Scientist: What stands out on this target, an acylphosphatase from a Candidatus Aenigmatarchaeota archaeon?

Colleague: An exposed phenylalanine in a loop, with an arginine two residues later. The first offers a greasy, aromatic surface, the second a positive charge, and more lysines and arginines lie nearby. One caution: the structures are predicted, and every verdict on binding here comes from scoring those models, not from an experiment.

Scientist: Here are the two chains, each numbered from its first residue.

Target: MEGKESTIKAGYEKTRAHVVITGRVQGVFFRSTLRSKAKLYEIRGWTRNRQDGSVEALFEGDPDRVQKMITFCWEGPPGAEVDNVDVEYKKPRMDLTGFEIKH

Starting binder: DSEAYKELRELVESVLEKAGADEEVYEYFEIFEKYLEGLSEKEAEELLRFFKELIKENEDAAEVVIDFLEEFAEDYQ

Predicted starting complex, target first:
Amino acid sequence: MEGKESTIKAGYEKTRAHVVITGRVQGVFFRSTLRSKAKLYEIRGWTRNRQDGSVEALFEGDPDRVQKMITFCWEGPPGAEVDNVDVEYKKPRMDLTGFEIKH
Amino acid sequence: DSEAYKELRELVESVLEKAGADEEVYEYFEIFEKYLEGLSEKEAEELLRFFKELIKENEDAAEVVIDFLEEFAEDYQ
């Protein structure tokens, strides 16, 4: 279910997005860049490198700020060549503190 | 030897010095310097601009730089 689209509800709703970024995306500082931007946008979650060469992340926060994170994932830091960003929206849990780089 | 490469190396070194970074961080910095030597002039310029923007967006330049070096060291291993 695409809960983040342009429909406006009474009051604000948080967005939780699970993201898989494919392409030439490891070894280009994706994870530290995502953490820096998550701090700026007050996004909670985590990111990690997967063994298949992709970068995986979880973003939770205000819908517009989560969208900014997803838009950045399509651009990537310098040296990245992003082929695809697969986004799955999930029910917000608000059970995270900060933004962690996982191993 | 591009001007961007030199400027980026000096920027990172300056941030680490001001922060009083420990020996382990300087070991990561040495590995990062070797990576920089492999970049084209254009790649170095893009990375320099990007890094400057990240530092500007964050009040703690040392945090940004150290995160960056740690990720690089992890990927190098």

Colleague: The phenylalanine is the target's F29 and the arginine its R31. The binder is a helical minibinder. Its F32, Y35, F68 and F72 pack on F29, while E71, E74 and D75 form salt bridges with R31. E57, E63 and D67 pair with the target's K37, K39 and R35, and F50 rests on T33, P77 and P78. This is the first template.

Scientist: Take Y to V at position 35, in helix 2, with L to W at position 47, in helix 3. What happens?

Colleague: The predicted effect is negative, so the template stays. Y35 packs on F29, and L47 only grazes the target's P78. The variant's own contacts can't be read with confidence. Losing an aromatic ring beside F29 may contribute, but the swaps aren't separated.

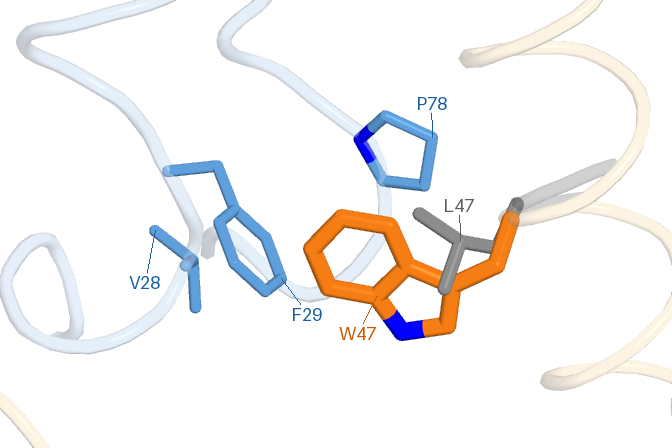
L to W at position 47, laid onto the earlier design's pose, with the old side chain gray, the new one orange and the target's V28, F29 and P78 blue. Here and below, any dashes link polar atoms that lie close in one sampled model; the discussion ignores those that don't recur across predictions.

Scientist: Next, E to Q at position 46 and E to V at position 74?

Colleague: This pair is disfavored by the calculation. E46 has only a marginal contact with P78, but E74, in helix 4, holds a salt bridge with R31 and a hydrogen bond to the target's H103. Valine can make neither, which probably matters, though the new interface isn't modelled confidently. The template is unchanged.

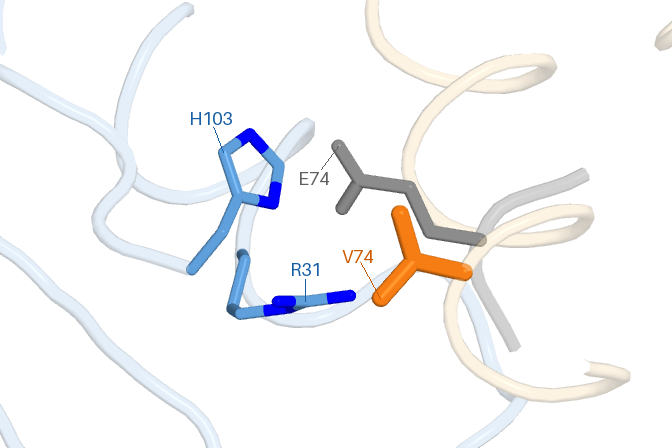
E to V at position 74, near the target's R31 and H103.

Scientist: And F to Y at position 50 with E to Q at position 74?

Colleague: It is expected to hurt. F50 packs on T33, P77 and P78, and tyrosine adds a hydroxyl to that ring. Glutamine keeps the polarity of E74 but not its charge, so the R31 salt bridge can't form; that is the likelier cost. No reliable set of new contacts emerges, and we keep the template.

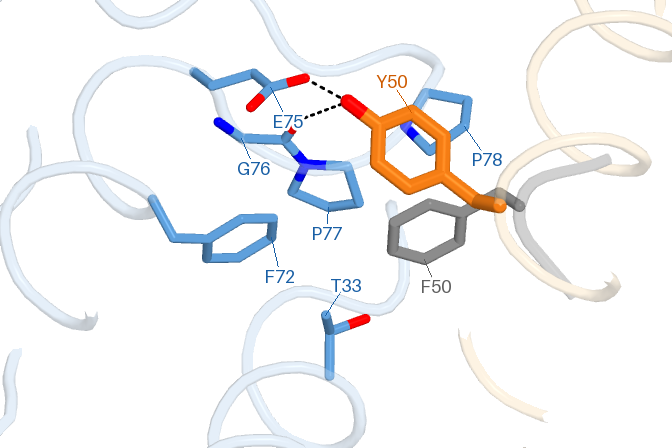
F to Y at position 50, near the target's T33, P77 and P78.

Scientist: What about E to F at position 71 together with E to N at position 74?

Colleague: The modelled interface deteriorates severely. E71 is the template's busiest residue: it has a salt bridge with R31, hydrogen bonds to S32 and to the backbone of R31 and S32, and packing on F29. Both swaps remove a negative charge facing R31, a plausible reason for the size of the drop. The variant is dropped.

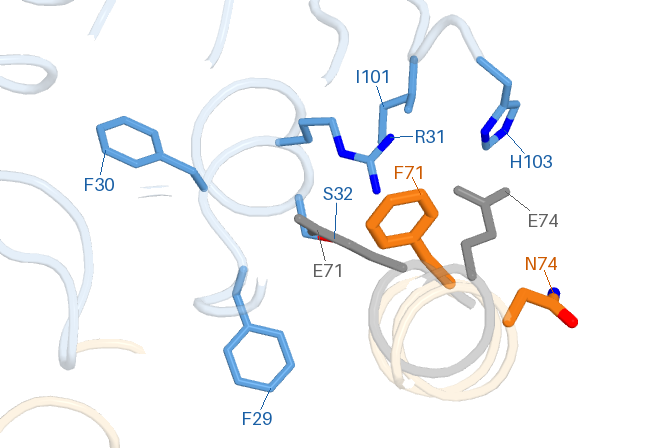
E to F at position 71 and E to N at position 74, near the target's F29, R31, S32 and H103.

Scientist: Now L to N at position 47 and E to W at position 57, both in helix 3?

Colleague: The calculation disfavors it. E57 pairs with K37 and packs on the target's L40. Tryptophan could still cover L40 but can't answer the lysine's charge, which may be the problem. The predicted pose is too uncertain to confirm that, and the template holds.

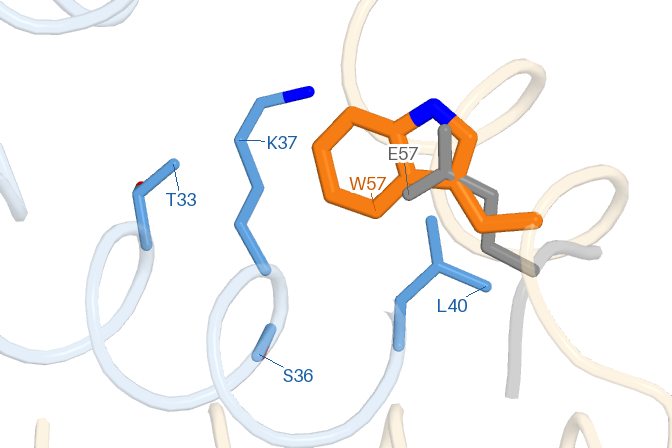
E to W at position 57, near the target's T33, S36, K37 and L40.

Scientist: Then F to H at position 50, F to M at position 68 and E to D at position 74?

Colleague: The predicted effect is positive, and all three swaps enter the template. H50 keeps the packing on T33, P77 and P78 and adds a hydrogen bond to T33. M68 still packs on F29 and now touches S32. D74 retains the R31 salt bridge but loses H103. L54 also gains packing on T33, and D67 on R35. Histidine's added polarity may help, but the three swaps share the credit.

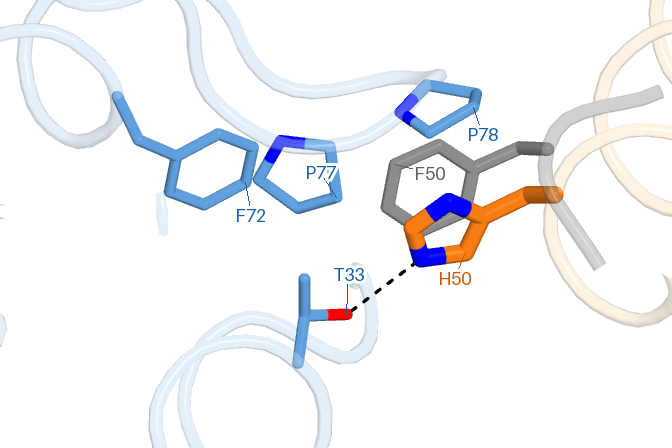
F to H at position 50, near the target's T33, P77 and P78.

Scientist: From that template, L to Y at position 47 and E to Q at position 57?

Colleague: This one is expected to hurt. L47 now packs on F29. Y47 keeps that, adding packing on P78 and a hydrogen bond to its backbone. Q57, however, is left with weak contacts to K37 and L40, and L54 loses S36. The lost charge pairing with K37 is the likeliest reason, so the template doesn't move.

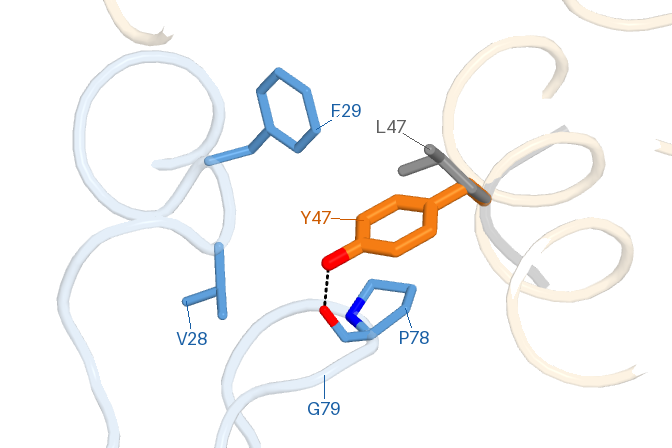
L to Y at position 47, near the target's F29 and P78.

Scientist: H to Y at position 50, D to W at position 74 and D to Y at position 75?

Colleague: The predicted effect is strongly negative. D74 and D75 both form salt bridges with R31, and D75 also hydrogen-bonds to the target's N49 and the backbone of G27. Two neutral aromatics replace two acids, probably a heavy loss beside an arginine. The new contacts aren't dependable, and nothing is carried forward.

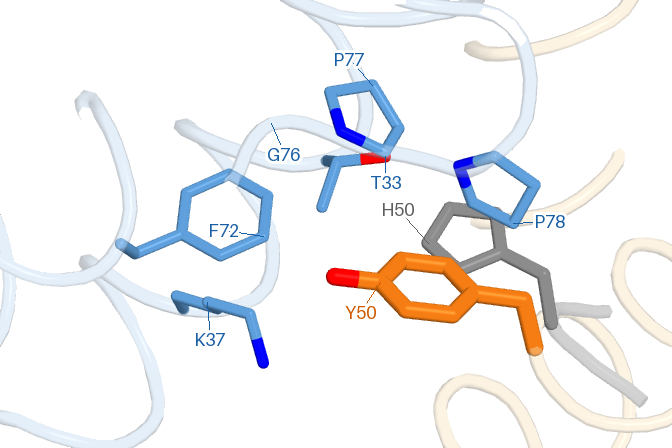
H to Y at position 50, near the target's T33, P77 and P78.

Scientist: Away from the contacts, V to I at position 15, in helix 1, and I to M at position 31, in helix 2?

Colleague: The calculation favors it, and both swaps join the template. Neither residue has a steady target contact before or after, so the interface doesn't explain the gain. Better packing within the binder is possible, but unproven.

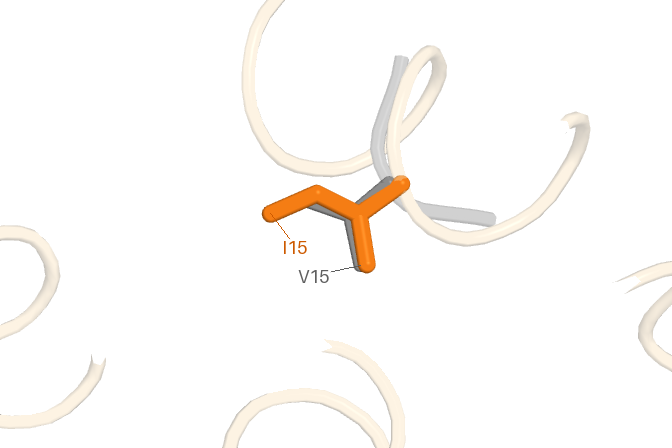
V to I at position 15, with no target residue close enough to be drawn.

Scientist: Back in helix 4, E to P at position 71 and D to N at position 74?

Colleague: The modelled interface gets much worse. E71 now also hydrogen-bonds to the backbone of F30, on top of its R31 and S32 contacts. Proline has no charge or polar side chain to replace any of this, and N74 gives up another acid near R31. The variant's contacts are unclear, and the template stands.

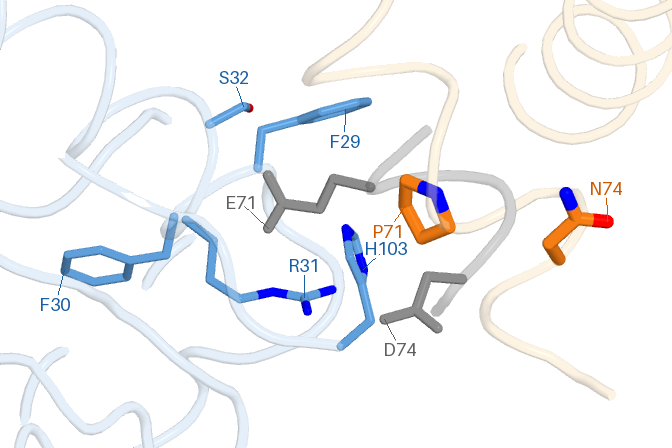
E to P at position 71 and D to N at position 74, laid onto the earlier design's pose near the target's F29, R31, S32 and H103.

Scientist: F to W at position 72, with D back to E at position 74?

Colleague: Disfavored, despite appearances. W72 still packs on F29, and E74 keeps R31 while regaining the hydrogen bond and packing with H103. On contacts alone this looks no poorer, so they don't explain the result. We stay with F72 and D74.

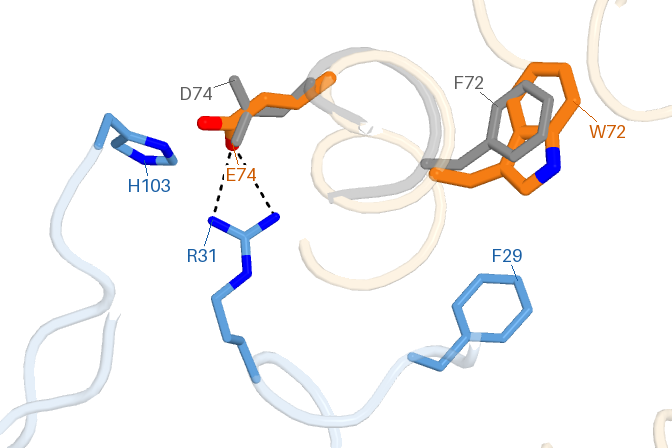
D to E at position 74 and F to W at position 72, near the target's F29, R31 and H103.

Scientist: F to Q at position 32, D to G at position 67 and E to D at position 71?

Colleague: It is expected to hurt badly. F32 packs on F29, D67 pairs with R35, and E71 anchors R31 and S32. Glutamine is less greasy and glycine has no side chain, so two contacts are probably weakened at once. The share due to E71 can't be told, as the pose is uncertain. The template is kept.

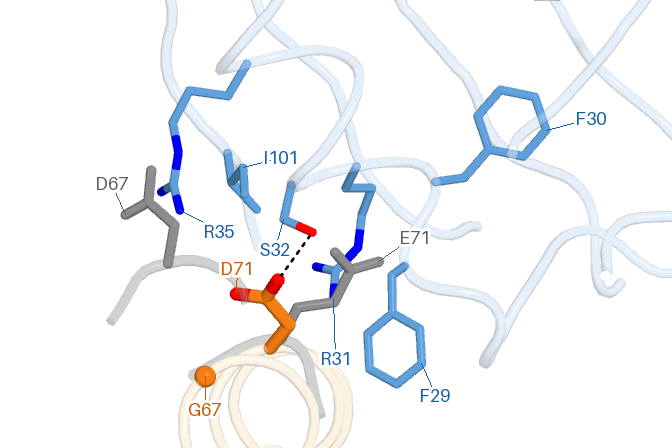
E to D at position 71 and D to G at position 67, near the target's F29, R31, S32 and R35.

Scientist: V to I at position 25 and Y to W at position 35?

Colleague: The predicted effect is positive, and the template takes both. Position 25 has no steady target contact either way. Y35 had lost its hold on F29 in the current template, and W35 packs there again. A large aromatic against a phenylalanine is a sensible match, though I25 could also contribute.

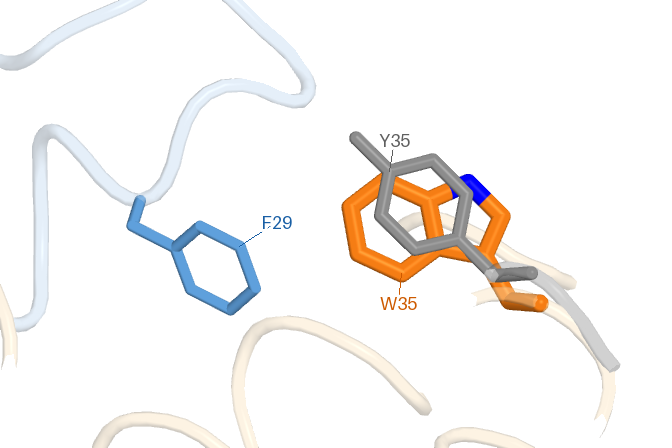
Y to W at position 35, near the target's F29.

Scientist: D to P at position 1, A to I at position 44 and Y to N at position 76?

Colleague: The modelled interface improves, and these three are carried forward too. None of the positions steadily touches the target, before or after, so the contacts offer no reason.

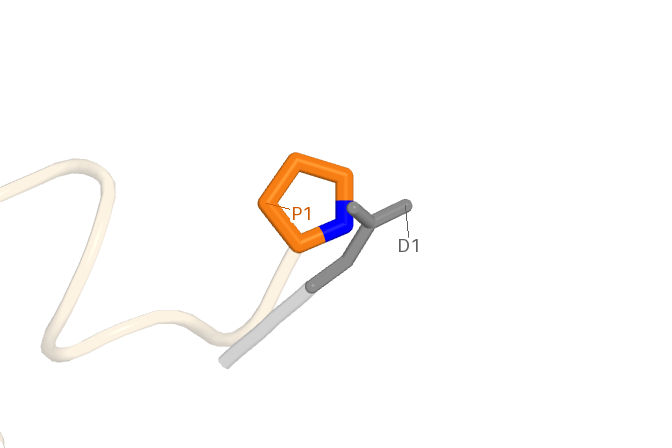
D to P at position 1, with no target residue close enough to be drawn.

Scientist: E to K at position 57 and D to M at position 75?

Colleague: The calculation strongly disfavors it. K57 puts a positive charge close to K37, where E57 had a salt bridge. M75 still packs on G27 but loses R31, N49 and the hydrogen bond to G27's backbone. Repulsion and lost charge pairing probably both count, and the template is untouched.

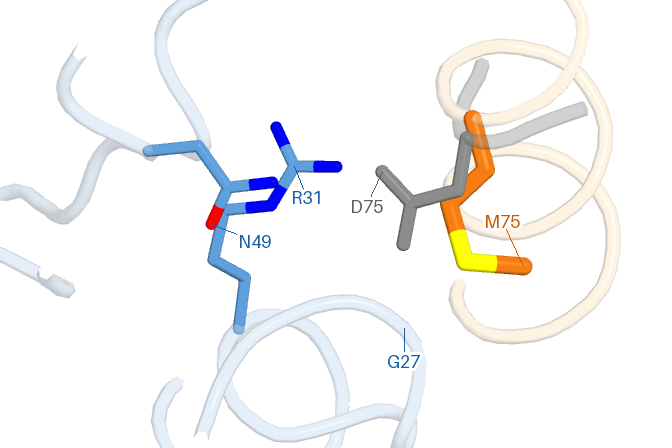
D to M at position 75, near the target's G27, R31 and N49.

Scientist: E to W at position 57, N to Q at position 58 and E to D at position 71?

Colleague: A large negative effect is predicted. W57 packs on L40 without pairing with K37. Q58 gains a hydrogen bond to the backbone of S36. D71 keeps the R31 salt bridge and the S32 hydrogen bonds, but loses F29 and the backbone of F30 and R31. Aspartate's shorter side chain may explain that loss. The template remains.

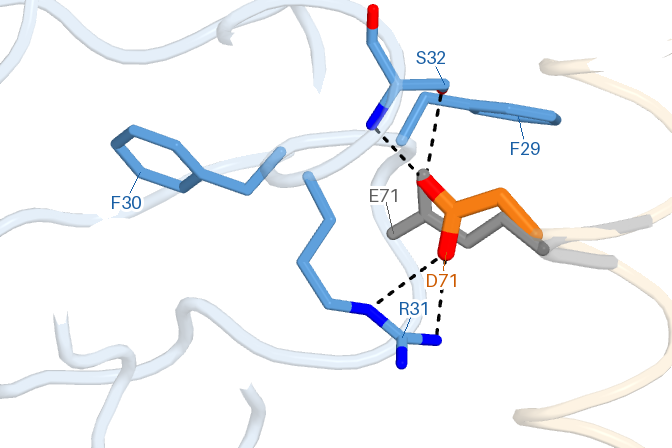
E to D at position 71, near the target's F29, F30, R31 and S32.

Scientist: E to S at position 10, S to T at position 14 and E to S at position 59?

Colleague: Roughly neutral by the calculation, so they aren't adopted. None of the three has a steady target contact in either version.

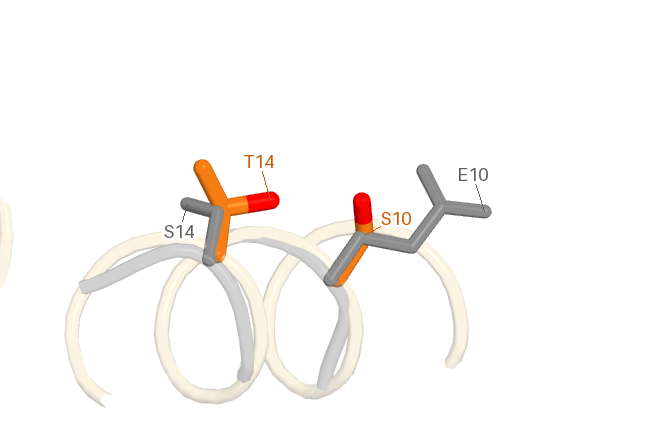
E to S at position 10 and S to T at position 14, with no target residue close enough to be drawn.

Scientist: S to T at position 14 again, now with E to L at position 33?

Colleague: No real change is expected, and the template stays put. Both side chains lack steady contact with the target, even with leucine at 33.

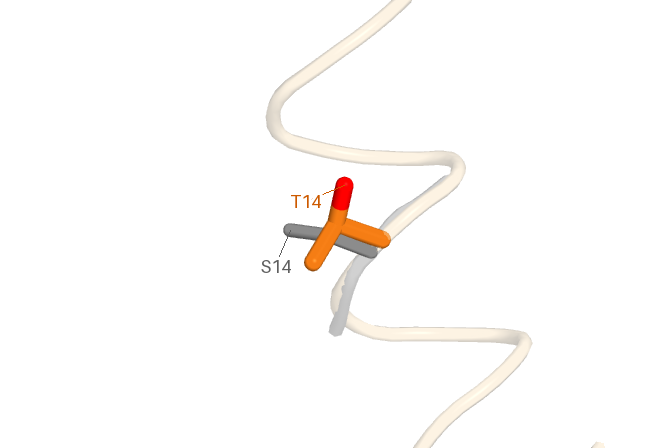
S to T at position 14, with no target residue close enough to be drawn.

Scientist: E to R at position 13, D to S at position 22 and S to T at position 40?

Colleague: The modelled interface neither improves nor deteriorates noticeably. Even the charge reversal at 13 happens away from any steady target contact. The template is not updated.

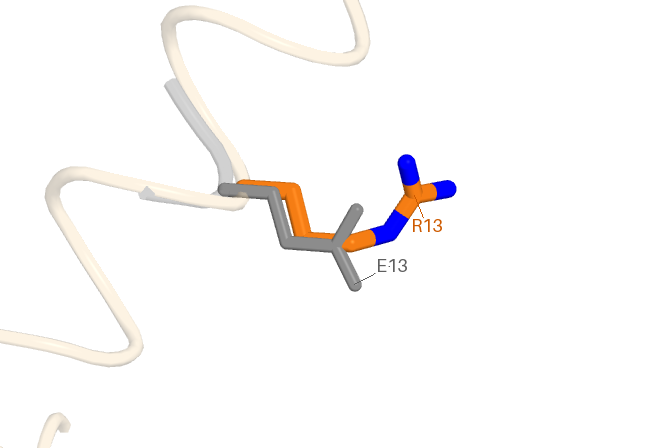
E to R at position 13, with no target residue close enough to be drawn.

Scientist: So which design is the overall best?

Colleague: The template that gained P1, I44 and N76. It is predicted to be far better than the starting binder, with a confidently modelled interface.

Best design: PSEAYKELRELVESILEKAGADEEIYEYFEMFEKWLEGLSEKEIEELLRHFKELIKENEDAAEVVIDMLEEFADDNQ

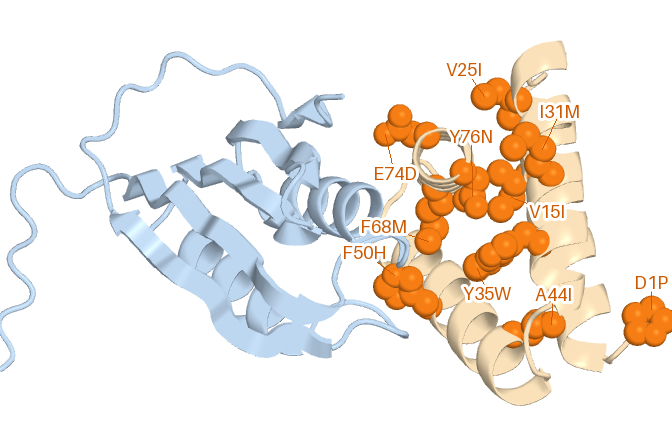
The whole final complex, with the target pale blue, the binder pale orange and the side chains that differ from the start as orange spheres.

Scientist: What does this target want from a binder, then?

Colleague: The predictions favor a greasy cluster over F29, built from F32, W35, L47, M68 and F72, with acids around it. E71 looks central: F, P and D there all came with large predicted losses, though always alongside other swaps. Position 74 favors an acid facing R31, since V, Q, N and W all sat in losing variants. D over E is less certain. D75 is best left acidic for R31 and N49, and D67 for R35.

At position 57, keep glutamate for K37: W, Q and K all appeared in disfavored variants, and lysine adds like charge. At position 50, histidine suits T33 and the two prolines, while tyrosine fared poorly in both combinations that included it. Avoid stripping acids from the arginine and lysine side, or aromatics from F29. Away from the interface, some swaps are predicted to help and others to do nothing, and the contacts can't say which.